Engineer: The target is the epsilon subunit of DNA polymerase III from Bacillales: MNTNKDNNDVIFLTNPTERIMHPFYNKQIVFTGALSTMTRAEAAKKARACGGLMQGAVTKDTAFVILGHNRRGKSTKHLKAEQLIQLGHDIQIIAEDDFIWLISMQKEYIPSSLQ

The starting design is a 71-residue minibinder: SELERLLELAERNLQDAVDRGASRREFEDVMEEMARRINAAAAGSPRERRRAQKALQEIFLKEFKKFIAAQ

How does it sit?

Analyst: All structures and binding effects here are computed, and none has been tested experimentally. The binder's second and third helices face the target. Binder F27, F64 and F67 gather on target W101, while M31, A35, Q57, F60 and L61 cover the target's loop around M21 and P23. Binder R24, E32 and K65 form salt bridges with target D98, K107 and D90, respectively.

Engineer: After A to E at position 43 and K to L at 65, does the binder bind more or less avidly?

Analyst: Much less avidly, the prediction says. Binder L65 gives up the D90 salt bridge and packs against target P23, F64 and L102 in a different pose. Position 43 makes no steady contact either way, so losing the lysine is the likelier cause.

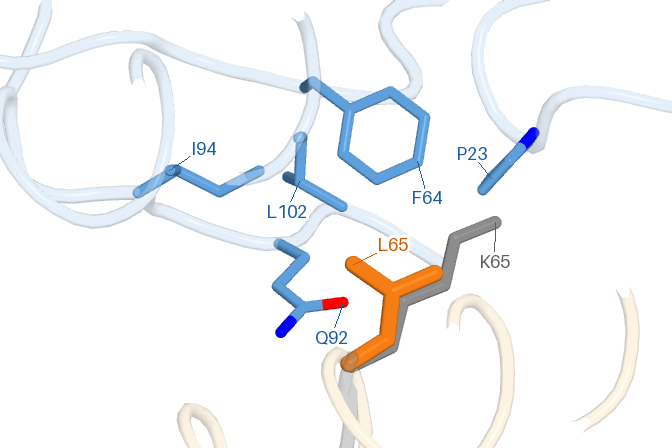
K to L at 65 near target P23, F64 and L102, old binder overlaid on the new pose, with the old side chain gray, the new orange and target residues blue. Only one of the repeated predictions is pictured each time, with dashes for its possible hydrogen bonds; the text counts only contacts that most of the models share.

Engineer: Say whether N to M at 39, R to K at 50 and Q to W at 57 raise binding.

Analyst: They don't; predicted binding falls sharply, with no reliable pose. Binder R50 only grazes target I20, but N39 hydrogen-bonds to target E18, and Q57 to the backbone of target H22 and Y25. The replacements probably cannot reproduce those bonds.

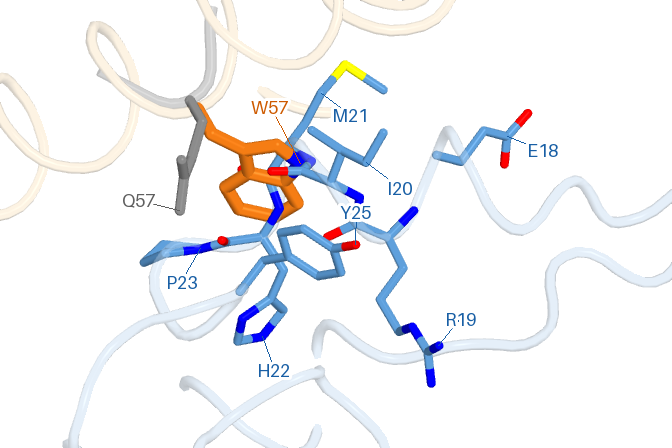
Q to W at 57, overlaid on the earlier pose near target M21, H22 and Y25.

Engineer: Where does M to F at 31 with Q to M at 57 land relative to the incumbent, our best so far?

Analyst: Far below it, as modeled. The pose shifts, and binder F31 keeps target M105 but trades P23 for Y109. Binder M57 still packs on the loop but lacks glutamine's hydrogen-bonding amide, a plausible cost.

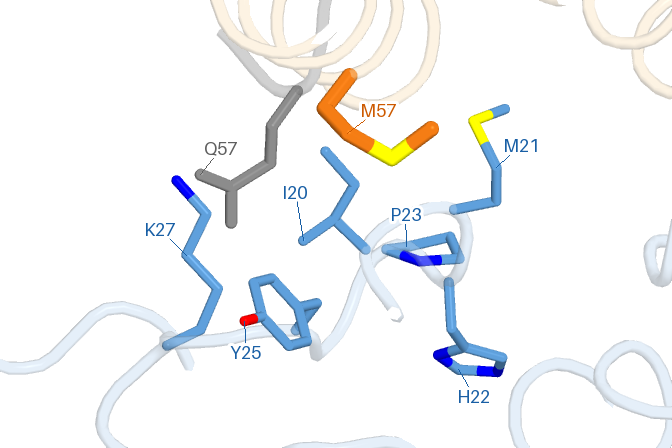
Q to M at 57 beside target M21, H22, P23 and Y25.

Engineer: Tighter or looser binding after F to Y at 27 and E to H at 32?

Analyst: Neither, really, by prediction. Binder Y27 keeps an aromatic ring against target W101. Binder H32 exchanges the K107 salt bridge for packing on target M105, suggesting that bridge is dispensable. The incumbent stays.

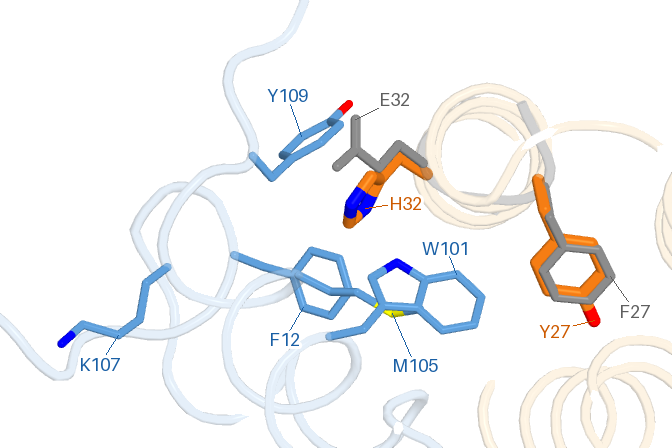
F to Y at 27 and E to H at 32, with target W101, M105 and K107.

Engineer: Do A to G at 22, E to T at 28 and S to N at 45 make the association less stable?

Analyst: No, computed stability is about the same, so they aren't kept. Binder loop positions 22 and 45 make no steady contact. Binder T28, like the glutamate, hydrogen-bonds to target W101 and packs on M105, so a neutral hydroxyl seems sufficient.

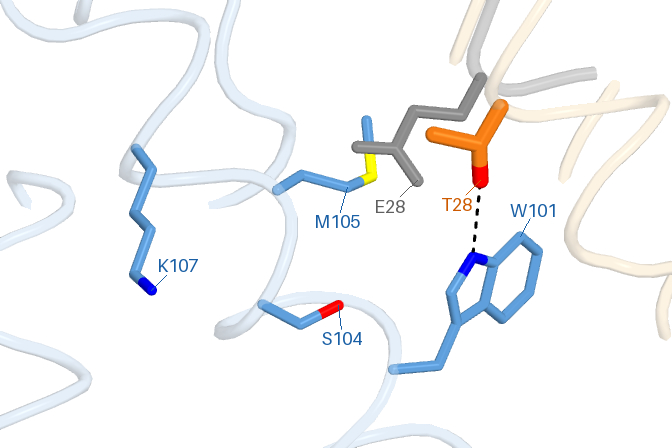
E to T at 28 beside target W101 and M105.

Engineer: Indicate whether E to Y at 32 with Q to T at 57 raises, lowers or preserves binding.

Analyst: It lowers predicted binding greatly, leaving the placement uncertain. Threonine is polar, but perhaps too short to reach the target backbone as Q57 does. Tyrosine also removes the K107 salt bridge and may share the blame.

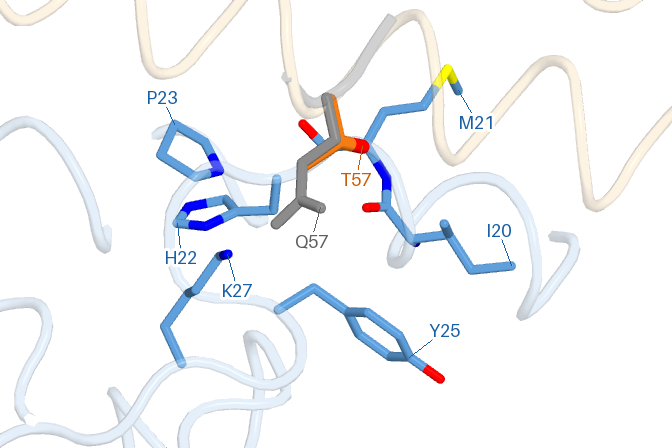
Q to T at 57, overlaid on the earlier pose near target H22 and Y25.

Engineer: More or less avid after A to Y at 43 and K to Y at 65?

Analyst: Far less, it seems, and no dependable pose is predicted. Binder position 43 starts without a steady contact, whereas tyrosine at 65, like leucine, offers target D90 no positive charge.

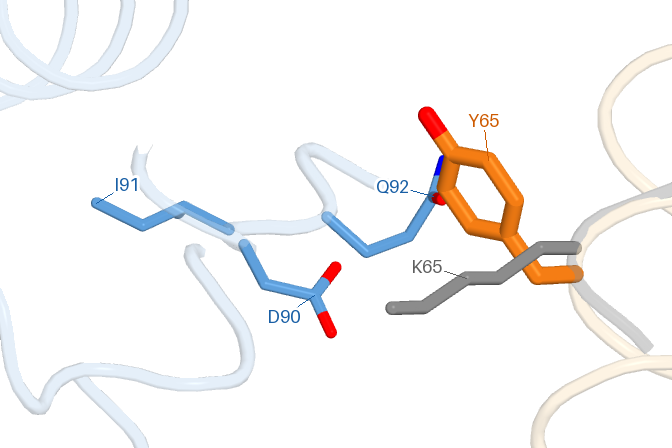
K to Y at 65, overlaid on the earlier pose near target D90 and Q92.

Engineer: Do A to L at 35 and F to L at 60 raise binding?

Analyst: They don't; modeled binding drops steeply. Both leucines retain target M21, and L35 also reaches Y109. Binder M31 loses target P23, and binder E32 nears the like-charged target E108, but the contacts don't clearly explain so large a drop.

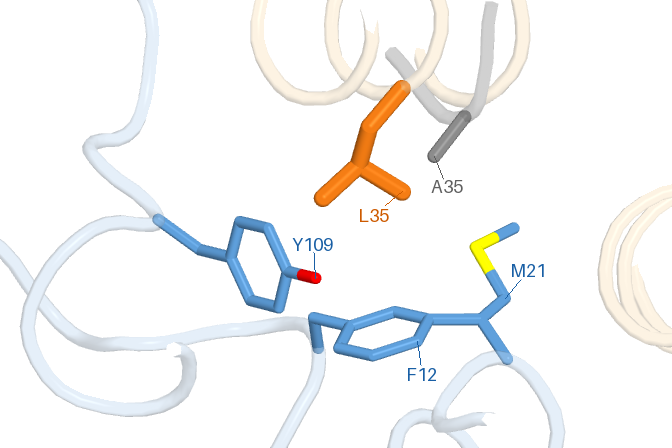
A to L at 35 beside target M21 and Y109.

Engineer: Where do R to W at 24, E to Y at 32 and F to M at 64 land?

Analyst: Far below the incumbent, with no trustworthy predicted pose. They remove the charges paired with target D98 and K107, plus the ring against target W101 and L102. Their effects can't be separated.

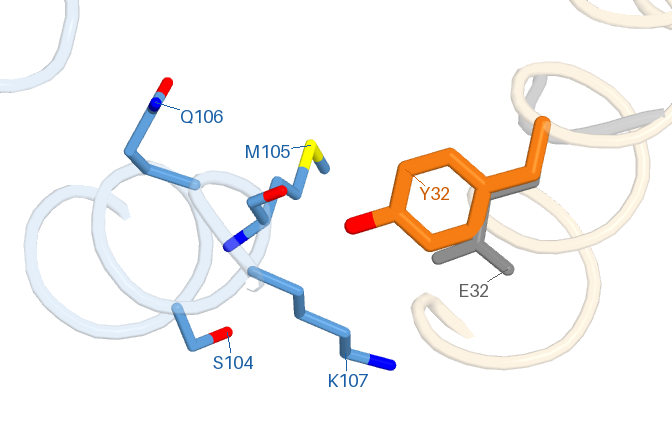
E to Y at 32, overlaid on the earlier pose near target M105 and K107.

Engineer: Tighter or looser after N to D at 39, Q to F at 57 and K to R at 65?

Analyst: Much looser, by prediction, and the pose is unresolved. Binder R65 stays positive, but D39 could repel target E18, and the ring of F57 cannot replace glutamine's hydrogen bonds.

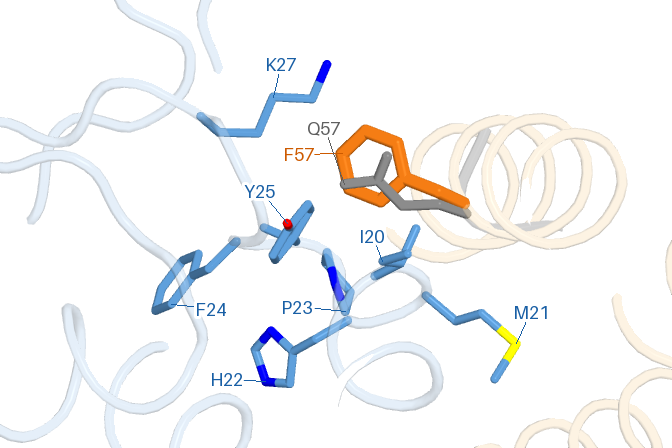
Q to F at 57, overlaid on the earlier pose near target H22, P23 and Y25.

Engineer: Do E to L at 28, M to E at 31 and L to E at 61 destabilize the association?

Analyst: Yes, severely, as computed, and the pose moves. Binder L28 still packs on target W101 but loses the hydrogen bond. Binder E31 leaves target P23 and M105 for I20, and E61 trades its packing for a salt bridge with target K27. Charges probably suit this nonpolar patch poorly.

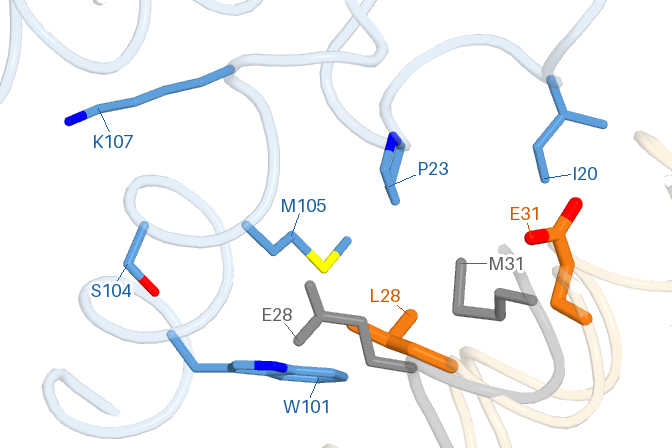
E to L at 28 and M to E at 31, with target I20, P23, W101 and M105.

Engineer: Do E to D at 32, R to W at 49 and F to Y at 64 raise, lower or preserve binding?

Analyst: They lower predicted binding drastically, and no credible pose emerges. Binder R49 has no steady contact to lose. Aspartate shortens the reach toward target K107, and Y64 may push a hydroxyl into the greasy surface of target W101 and L102.

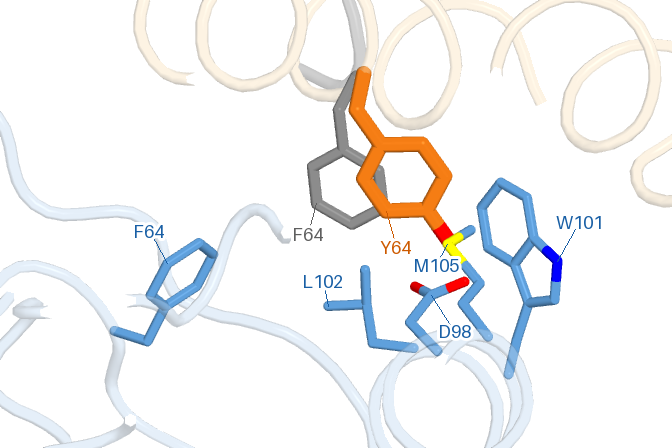
F to Y at 64, overlaid on the earlier pose near target W101 and L102.

Engineer: And avidity after R to L at 24, N to S at 39 and A to R at 43?

Analyst: Much lower, the modeling suggests, with the placement in doubt. Leucine cannot form binder R24's salt bridge with target D98, and serine may fall short of target E18. Binder A43 has no steady partner to lose.

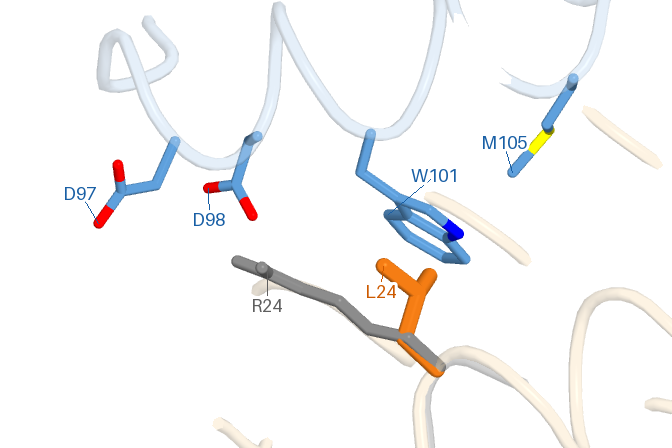
R to L at 24, overlaid on the earlier pose near target D98 and W101.

Engineer: Say whether M to V at 31, K to R at 54 and F to D at 64 raise binding.

Analyst: They don't; predicted binding plunges, without a convincing pose. Binder R54 stays positive, like nearby target K27. Valine offers less reach toward target P23 and M105, and aspartate would put a charge against W101 and L102, likely a heavy penalty.

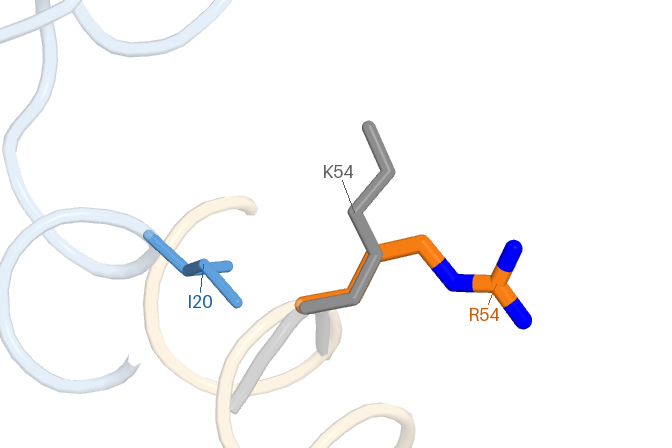
K to R at 54, overlaid on the earlier pose near target I20.

Engineer: Where does M to F at 31 with I to R at 68 land?

Analyst: Above the incumbent in predicted binding, so both mutations carry forward. In a shifted pose, binder F31 keeps target P23 and M105 and adds I20. Where isoleucine only packs on target D98, R68 also packs on I94 and hydrogen-bonds to Q92 and the I93 backbone. Neither earns sole credit, but F31's success here casts more suspicion on its earlier partner, M57.

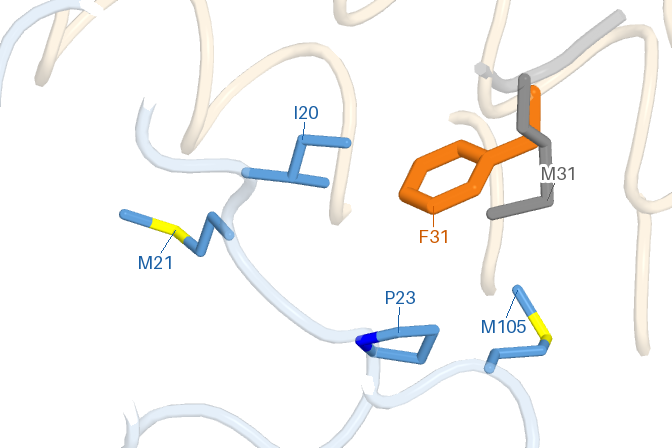
M to F at 31 among target I20, P23 and M105.

Engineer: From that incumbent, tighter or looser after E to S at 28, L to N at 61 and F to L at 64?

Analyst: Tighter, by prediction, and all three are kept. Binder S28 preserves the hydrogen bond to target W101. Binder N61 gives up packing on target K27 and F64 but gains a hydrogen bond to the P23 backbone. Binder L64 leaves target D98 while retaining target F64, W101 and L102. Smaller side chains may seat better, though none is tested alone.

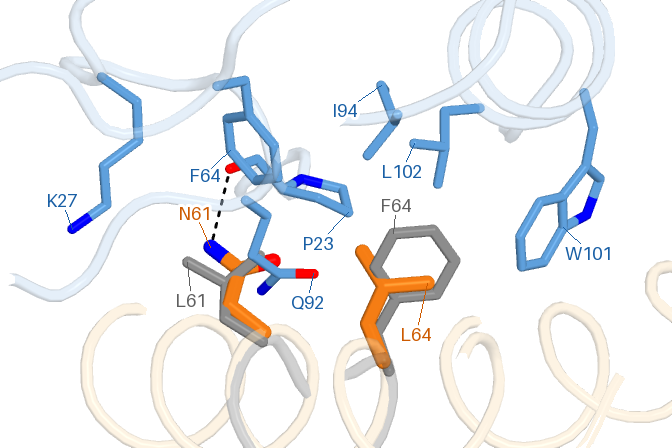
L to N at 61 and F to L at 64, with target P23, F64, W101 and L102.

Engineer: Which design is best overall?

Analyst: This last one, with a confidently modeled interface and predicted binding far above the start: SELERLLELAERNLQDAVDRGASRREFSDVFEEMARRINAAAAGSPRERRRAQKALQEIFNKELKKFRAAQ

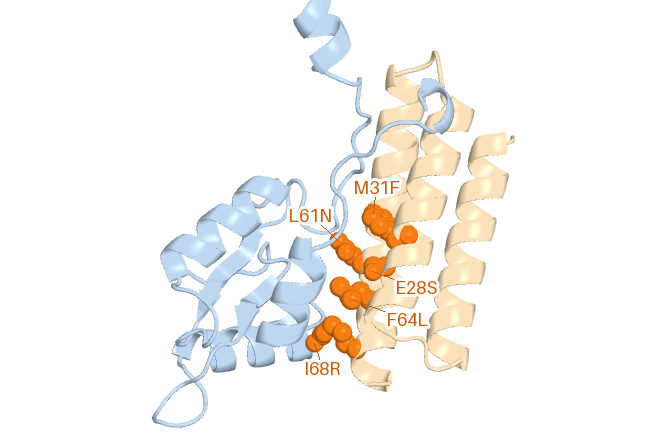
The final complex, target pale blue and binder pale orange, with side chains that differ from the start as orange spheres.

Engineer: What does this target want from a binder?

Analyst: The predictions favor nonpolar cover for target W101, L102, M105 and P23: aromatics at binder 27, 31, 60 and 67, and leucine or phenylalanine at 64. They favor neutral polar groups alongside, with Q57 and N61 bonding to the target's loop backbone, N39 to the target's R19 backbone and Y109, and a small hydroxyl at 28 to W101. Positive charges suit the acidic rim, with binder R24 and R68 meeting target D98 and K65 meeting D90.

They argue against charges at binder 31 or 64, losing the positive charge at 24 or 65, and replacing Q57, since every design that does so fares far worse. Because mutations always come in groups, these preferences remain inferences.